Interviewer: This site on bacterial ribosomal protein bS16 mixes aromatic and oily side chains with histidines and positive charges, so a binder has to cover nonpolar surface without stranding polar groups.

The target is: MAVSIRMKQFGRHGRHFYRIVAIDKRRARDGDVLEILGTYDPSVKIKESRVILKPTRIKYWLSVGAKPSDHVAIFLEKYMEKFEKAEAAASAGS

The starting minibinder, 71 residues long, is: FKEFEELLAKYDPDALREYKKLRKEGMEDEGILVFLLAVLDILFHEAEDEGDEEAMKEIRKLFEKVKKRLN

Folding the sequences together gives this model.
């Protein structure tokens, strides 16, 4: 199984949003999305809310050998820690 | 940022319109760079699927500039 983690664009005409997705590399063009791992909506006015990641799901796909694209890798590097901390805090605080 | 505008005008006019809207709304440079990361990833993979090696080179060059500015 050759899984890639890429951006996909959704929406239309000036109201686009983006999803970080696990996708089968063999169908790289309009290939089927295996799972939605996060969203990026630049139209959100609150800067902290523009990016939402699912860190447990992202880590799962990485653990089974999924390859993030170079662009997504930087995106994850920038935002993943925030969501990992939020998950850890929720676990610790409960 | 003119280089990114030119690339968007060439490959994704809808993304160029969104870029300009975000700038008009006052989005900071870091936010714009993150937006460009997402768009460049999509454009790179579209160019790869079409076998457009010149587009791939152009997009990668701009990706490296985004990467440097984010660090």
């Amino acid at each position: 199984m050759a899984v890639s983690i890429r951006m996909k664009q959704f929406g239309r005409h000036g109201r686009h949003f983006y999803r970080i997705v696990a996708i089968d590399k063999r169908r790289a063009r309009d290939g089927d999305v295996l799972e939605i791992l996060g969203t990026y909506d630049p139209s959100v006015k609150i800067k902290e809310s523009r990016v939402i990641l699912k860190p447990t799901r992202i880590k799962y796909w990485l653990s089974v050998g999924a390859k993030p694209s170079d662009h997504v890798a930087i995106f994850l590097e920038k935002y993943m820690e925030k969501f990992e901390k939020a998950e850890a805090a929720a676990s610790a605080g409960s | 940022f003119k280089e990114f505008e030119e690339l968007l005008a060439k490959y994704d006019p809808d993304a160029l319109r969104e870029y300009k809207k975000l700038r008009k709304e006052g989005m900071e440079d870091e936010g714009i760079l993150v937006f460009l990361l997402a768009v460049l990833d999509i454009l790179f993979h579209e160019a790869e699927d079409e076998g457009d090696e010149e587009a791939m080179k152009e997009i990668r060059k701009l990706f490296e500039k985004v990467k440097k500015r984010l660090n």

How do we judge an edit to the binder?

Designer: Each variant is compared with the parent sequence, the best design so far. Both the structures and the effects on binding are computed from models, not measured.

Interviewer: What does Phe35→Met/Asp41→His/Asp49→Glu do?

Designer: Computed binding goes down sharply, and no reliable complex emerges. Binder Asp41, on helix 3, normally hydrogen-bonds to the target's Ser69, His71 and Met7 backbone. Histidine may not fit that network, though the edits aren't separated.

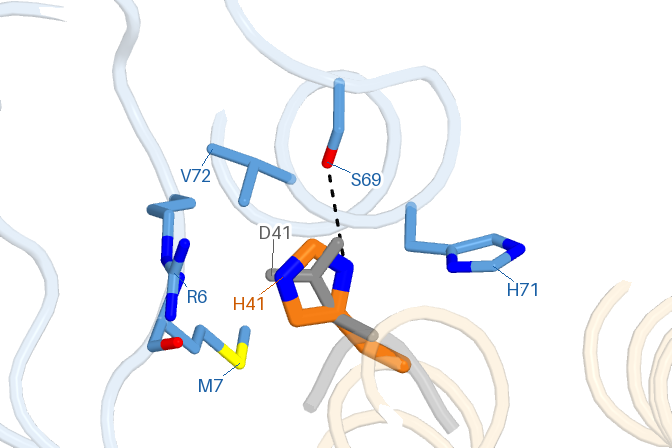
Asp41→His near target Met7, Ser69 and His71, with the old side chain gray, the new one orange and target residues blue. Each close-up shows one of several predicted models, with close polar atoms joined by dashes; the description keeps to bonds found in a majority of the models.

Interviewer: And Glu18→Met/Ala38→Lys/Asp49→Leu/Phe63→Leu?

Designer: Computed binding goes far down, leaving the binder's placement uncertain. Its small Ala38 sits against target Met7, Tyr18 and Tyr40, where a long, charged lysine is probably hard to bury.

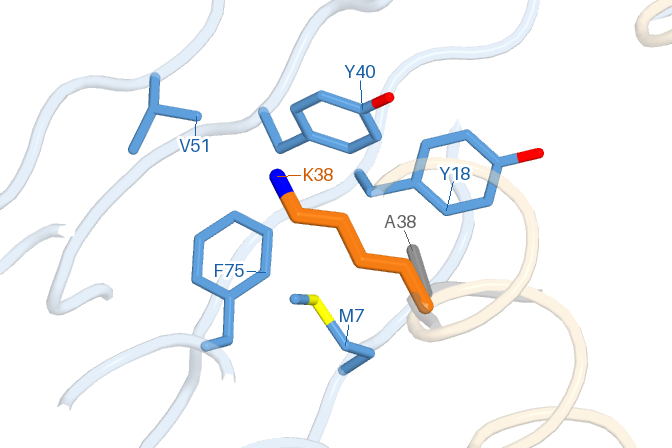
Ala38→Lys, overlaid on the parent's pose, near target Met7, Tyr18 and Tyr40.

Interviewer: What about Glu18→Trp/Val34→Thr/Leu37→Tyr/Phe63→Val?

Designer: Computed binding goes down. Position 18 trades its hydrogen bond with target Tyr18 for loop contacts. Position 34 loses target Lys78 and Tyr79, 37 loses target Phe75, and 63 keeps only target His71. Thinner coverage of that helix may be the cost.

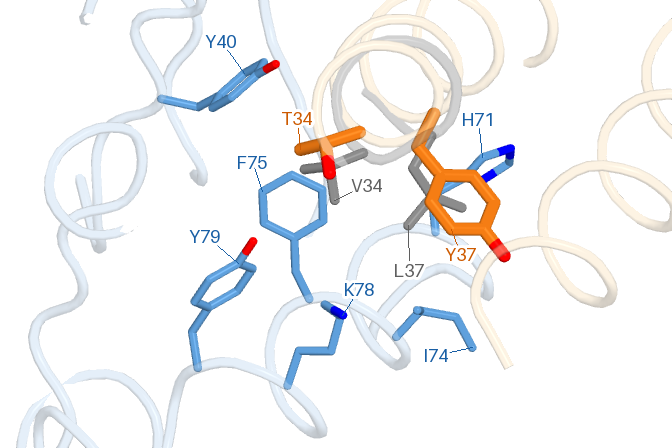
Val34→Thr/Leu37→Tyr beside target Tyr40, His71, Ile74 and Phe75.

Interviewer: How does Glu18→Gln/Leu40→Ile/Phe44→Trp fare?

Designer: Computed binding goes up, making this the parent sequence. Binder Gln18 gives up the bond to target Tyr18 but lies along the target's Gly14–His16 loop, hydrogen-bonding to its backbone. Unlike glutamate, an amide can donate as well as accept. Binder Ile40 meets target His71 more fully, and Trp44 keeps that same partner. Any of these could contribute.

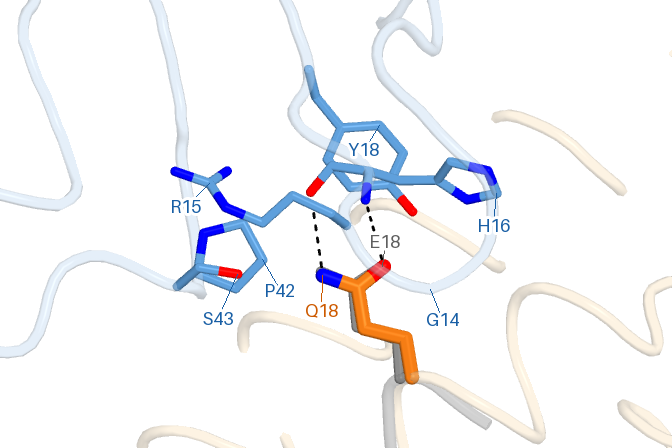
Glu18→Gln beside target Gly14, Arg15, His16 and Tyr18.

Interviewer: Val34→Ile/Ile42→Val/Arg60→Glu?

Designer: Computed binding holds about level, so the parent sequence stays. Position 34 keeps its neighbours, 42 loses target Lys8, and 60 loses a salt bridge to target Asp70. Those contacts seem dispensable, unless effects cancel.

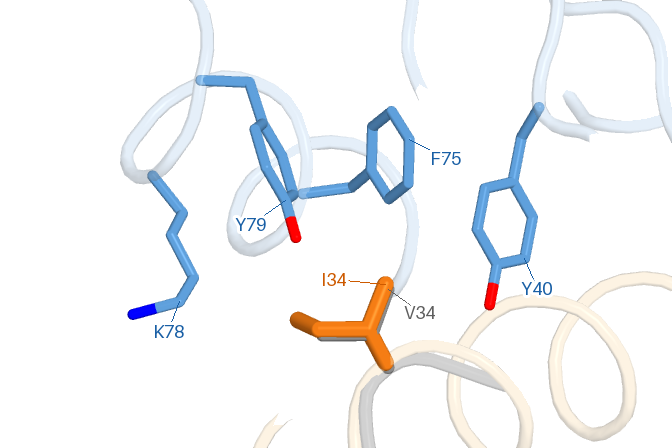
Val34→Ile among target Tyr40, Phe75, Lys78 and Tyr79.

Interviewer: What comes of Leu7→Phe/Val34→Ile/Phe35→Thr?

Designer: Little changes in computed binding, and nothing is kept. Position 7 is off the interface, and 34 has the same partners. Binder Thr35 still touches target Pro42 and hydrogen-bonds to target Tyr40, suggesting that a ring is optional here.

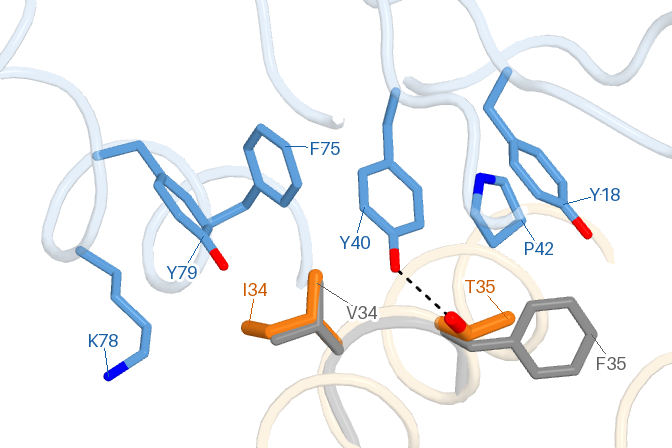
Val34→Ile/Phe35→Thr near target Tyr40, Pro42 and Phe75.

Interviewer: And Glu30→Gln/Leu37→Glu/His45→Tyr/Phe63→Leu?

Designer: Computed binding goes down steeply, with no dependable docking. Position 30 loses the charge that pairs with target Lys78, while 37 puts a charge where leucine meets target His71, Ile74 and Phe75. Either could hurt, as could shrinking 63.

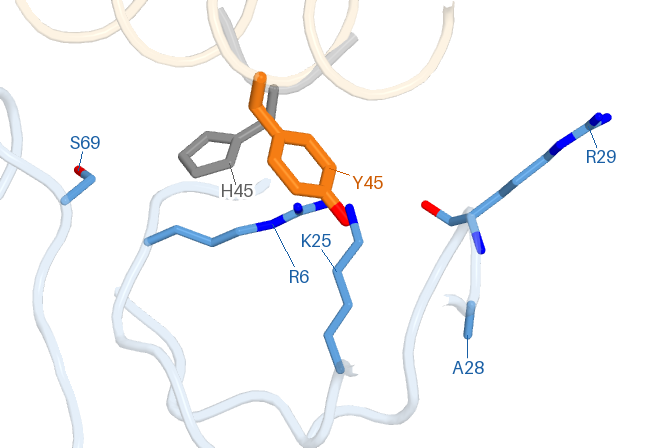
His45→Tyr, overlaid on the parent's pose, near target Arg6 and Ser69.

Interviewer: What about Glu28→Asp/Val34→Ile?

Designer: Computed binding is essentially unchanged. The shorter acid in the binder's loop keeps a salt bridge to target Lys47 but loses target Arg50, and isoleucine meets the same residues as valine. Neither edit is carried forward here.

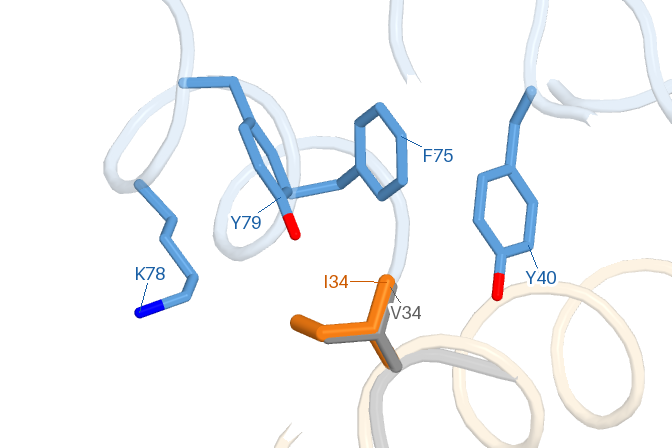
Val34→Ile with target Tyr40, Phe75, Lys78 and Tyr79.

Interviewer: Glu28→Leu/Asp41→Phe/Phe63→Tyr?

Designer: That sends computed binding far down, and the complex becomes uncertain. Leucine cannot form the loop's salt bridges, and phenylalanine at 41 puts bulk in place of a hydrogen-bonding group. Both are plausible causes.

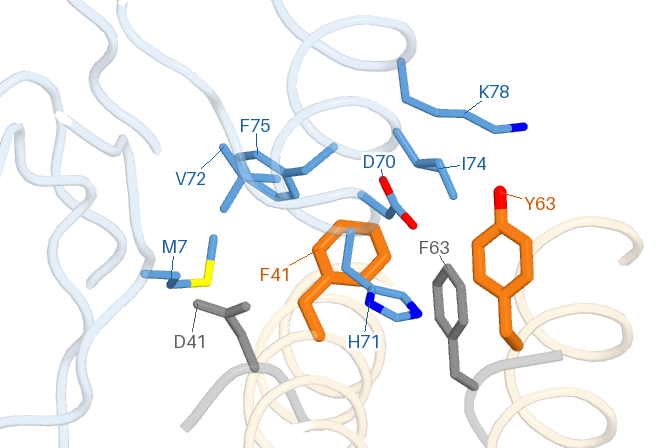
Asp41→Phe/Phe63→Tyr near target Met7, Asp70, His71 and Ile74.

Interviewer: What happens with Tyr11→Leu/Glu46→Arg?

Designer: Computed binding goes up, and both edits enter the parent sequence. Their own contacts don't explain it: binder Leu11 has no stable target partner, and Arg46 only grazes target Gln9. Elsewhere, binder Asp14 and Arg17 gain hydrogen bonds to the target's Gly14 backbone and His13 respectively, while binder Arg60 loses its salt bridge. Helix 2 may be settling differently.

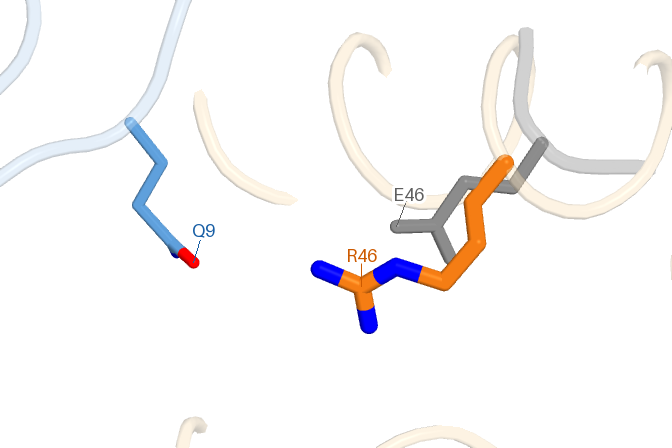
Glu46→Arg beside target Gln9.

Interviewer: And Asp14→His/Leu22→Gln/Asp41→Asn?

Designer: Computed binding goes down heavily, without a trustworthy pose. Asparagine is close to aspartate in shape, so charge may matter at 41. But the variant also replaces the binder's partners for target His13 and Pro42.

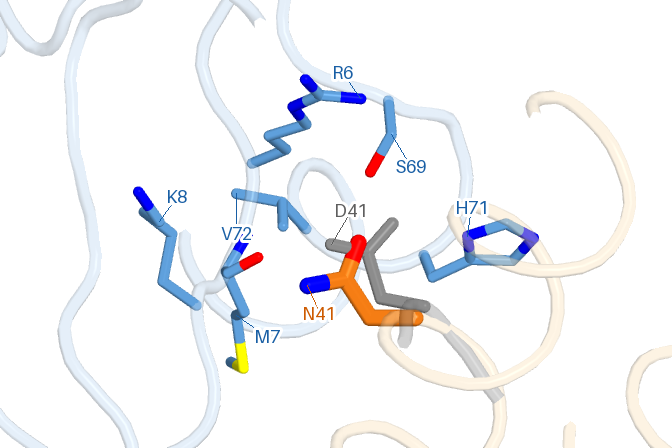
Asp41→Asn, overlaid on the parent's pose, near target Met7, Ser69 and His71.

Interviewer: How about Glu3→Thr/Glu28→Asp/Val34→Ile/Phe35→Thr?

Designer: Here computed binding goes up, giving a new parent sequence. Position 28 switches its salt bridge from target Arg50 to Lys47, and 34 keeps its neighbours. Binder Thr35 both touches and hydrogen-bonds to target Tyr40, and binder Gln18 gains a bond to target Tyr18. These interface edits appear in earlier neutral variants, and position 3 has no steady contact, so the gain may depend on the combination or the changed background.

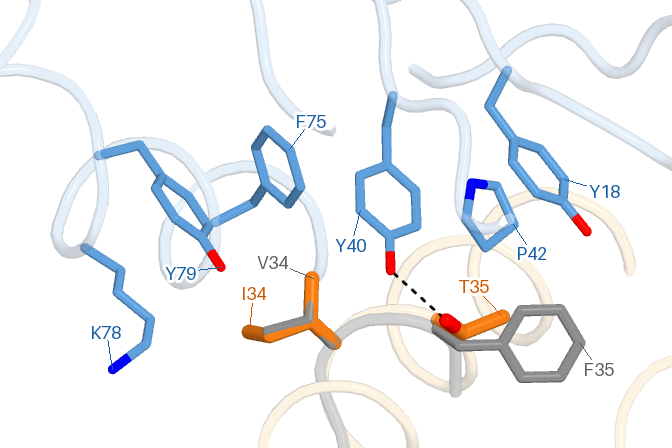
Val34→Ile/Phe35→Thr near target Tyr18, Tyr40, Pro42 and Phe75.

Interviewer: Thr35→Arg/Phe63→Leu?

Designer: Computed binding goes down a long way. Binder Arg35 still reaches target Tyr40 and Pro42, but Leu63, on the binder's helix 4, loses target Asp70 and Ile74. Binder Gln18 also loses its bond to target Tyr18. Leucine may lack the ring's reach, although arginine could share the blame.

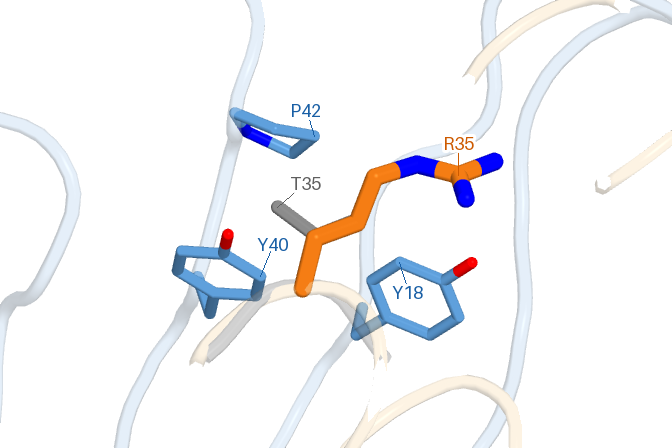
Thr35→Arg beside target Tyr18, Tyr40 and Pro42.

Interviewer: What does Ala38→Lys/Phe63→Ile/Leu70→Val do?

Designer: It takes computed binding far down, with no credible placement. Lysine again probably crowds target Met7 and Tyr18, but as before it arrives together with loss of the ring at 63.

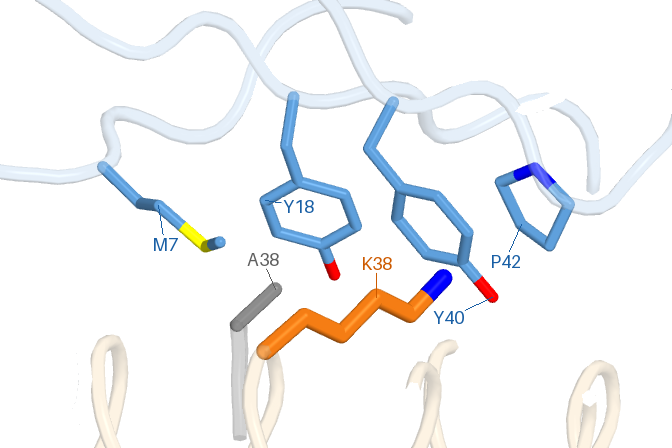
Ala38→Lys near target Met7, Tyr18 and Tyr40.

Interviewer: And Glu30→Asp/Gly31→Lys/Ile34→Val/Thr35→Met?

Designer: Computed binding goes down. Binder Asp30 loses glutamate's salt bridges to target Lys47 and Lys78, perhaps because it is too short. Binder Lys31 only skims the target, while 34 and 35 keep their neighbours.

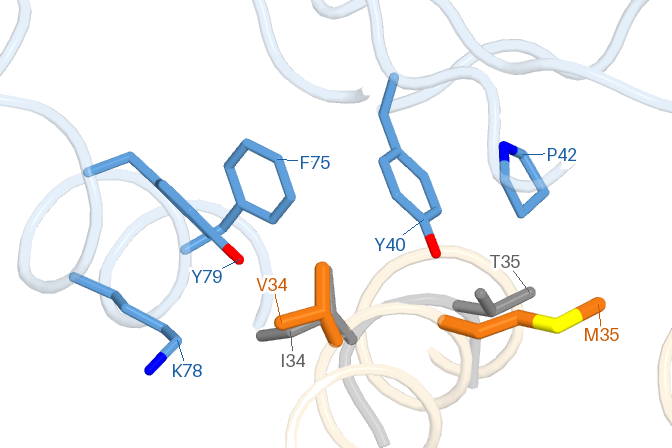
Ile34→Val/Thr35→Met near target Tyr40, Pro42 and Phe75.

Interviewer: What about Asp14→Asn/Arg17→Ala/Ala38→Val/Ile42→Val?

Designer: Computed binding hardly moves, and the parent sequence stands. Binder positions 14, 17 and 18 lose contacts with the target's His13–His16 loop, while 38 adds target Tyr40 and Phe75 and 42 keeps its partners. Gains may offset losses, and there seems to be room for valine at 38.

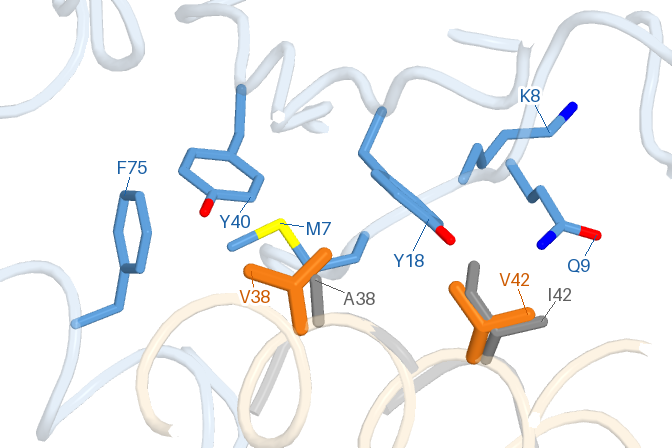
Ala38→Val/Ile42→Val among target Met7, Gln9, Tyr18 and Tyr40.

Interviewer: Lys21→Arg/Trp44→Phe?

Designer: Computed binding stays about the same, so neither is kept. Binder Arg21 hydrogen-bonds to the target's Gly14 backbone and Ser43, but nears target Arg15, where repulsion may cancel the benefit. Either ring at 44 rests against target His71.

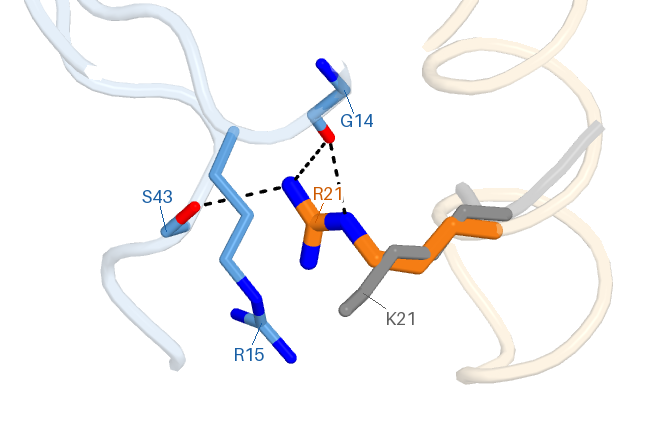
Lys21→Arg beside target Gly14, Arg15 and Ser43.

Interviewer: How does Gln18→Val/Asp28→Glu/Val39→Lys/His45→Phe fare?

Designer: Computed binding goes down. Position 39 gains a hydrogen bond to target Gln9, and 45 adds target Ser69. However, valine at 18 loses glutamine's bonds to the target's Tyr18 and His16 backbone, and binder Asp14 and Arg17 lose loop contacts too. Those losses probably outweigh the gains.

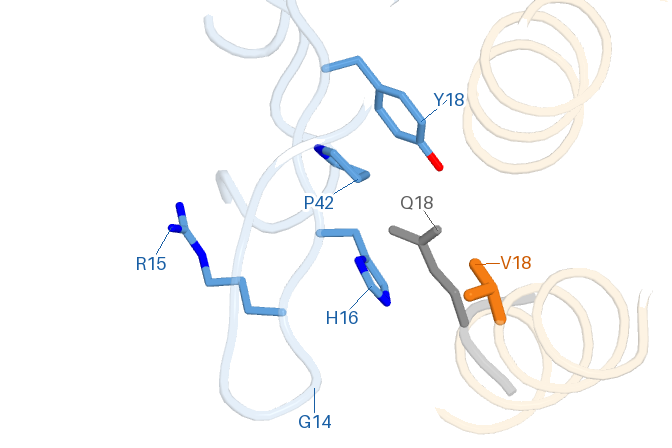
Gln18→Val near target Gly14, His16 and Tyr18.

Interviewer: And Glu30→Asp/Leu37→His/Ile40→Thr/Asp41→Asn?

Designer: Computed binding goes down sharply, and the binder has no clear position. The edits neutralize 41, shorten 30 and put polar groups where nonpolar ones meet target His71 and Ile74. Each could contribute.

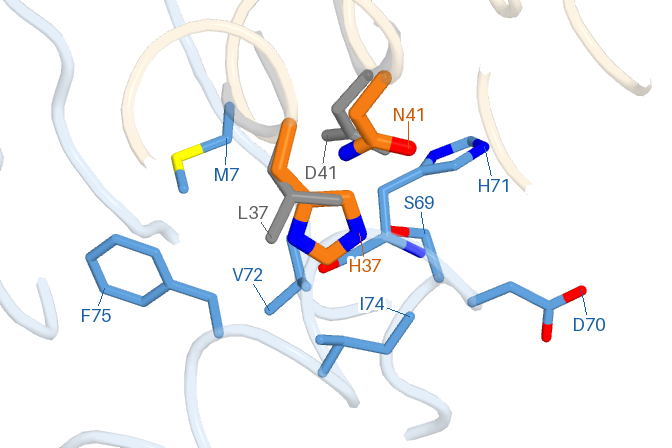
Leu37→His/Asp41→Asn, overlaid on the parent's pose, near target Met7, Ser69, His71 and Ile74.

Interviewer: Which design comes out best?

Designer: The one carrying Glu3→Thr/Tyr11→Leu/Glu18→Gln/Glu28→Asp/Val34→Ile/Phe35→Thr/Leu40→Ile/Phe44→Trp/Glu46→Arg. Its computed binding is far above the start's, and its interface is confidently predicted.

Its sequence is: FKTFEELLAKLDPDALRQYKKLRKEGMDDEGILITLLAVIDILWHRAEDEGDEEAMKEIRKLFEKVKKRLN

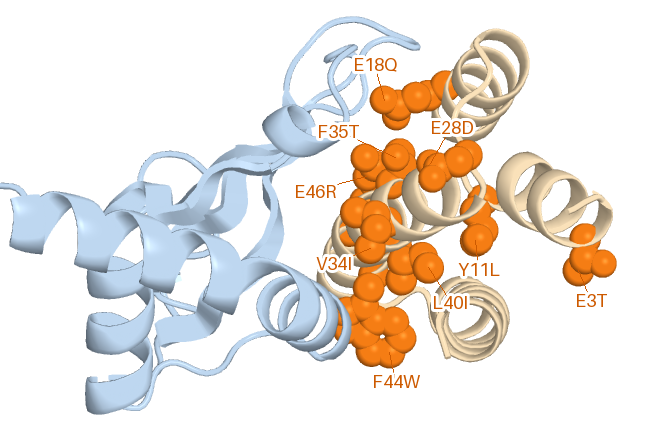
The final complex, with the target pale blue, the binder pale orange and side chains that differ from the start as orange spheres.

Interviewer: So what does this target want from a binder?

Designer: The predictions favor aspartate at binder position 41, bonded to the target's Met7 backbone, Ser69 and His71, and phenylalanine at 63, against target Asp70, His71 and Ile74. Every variant replacing either loses computed binding, though always alongside other edits.

Along helix 3, they favor valine or isoleucine at 34 and 42, leucine at 37, something small and nonpolar at 38, and isoleucine at 40 with an aromatic ring at 44 over target His71. Threonine suffices at 35. Around that core, they favor glutamine at 18 for the target's loop, and acids at 28 and 30 facing its positive charges, preferably glutamate at 30.

They argue against charges at 37 or 38, smaller side chains at 63, and giving up the carboxylate at 41.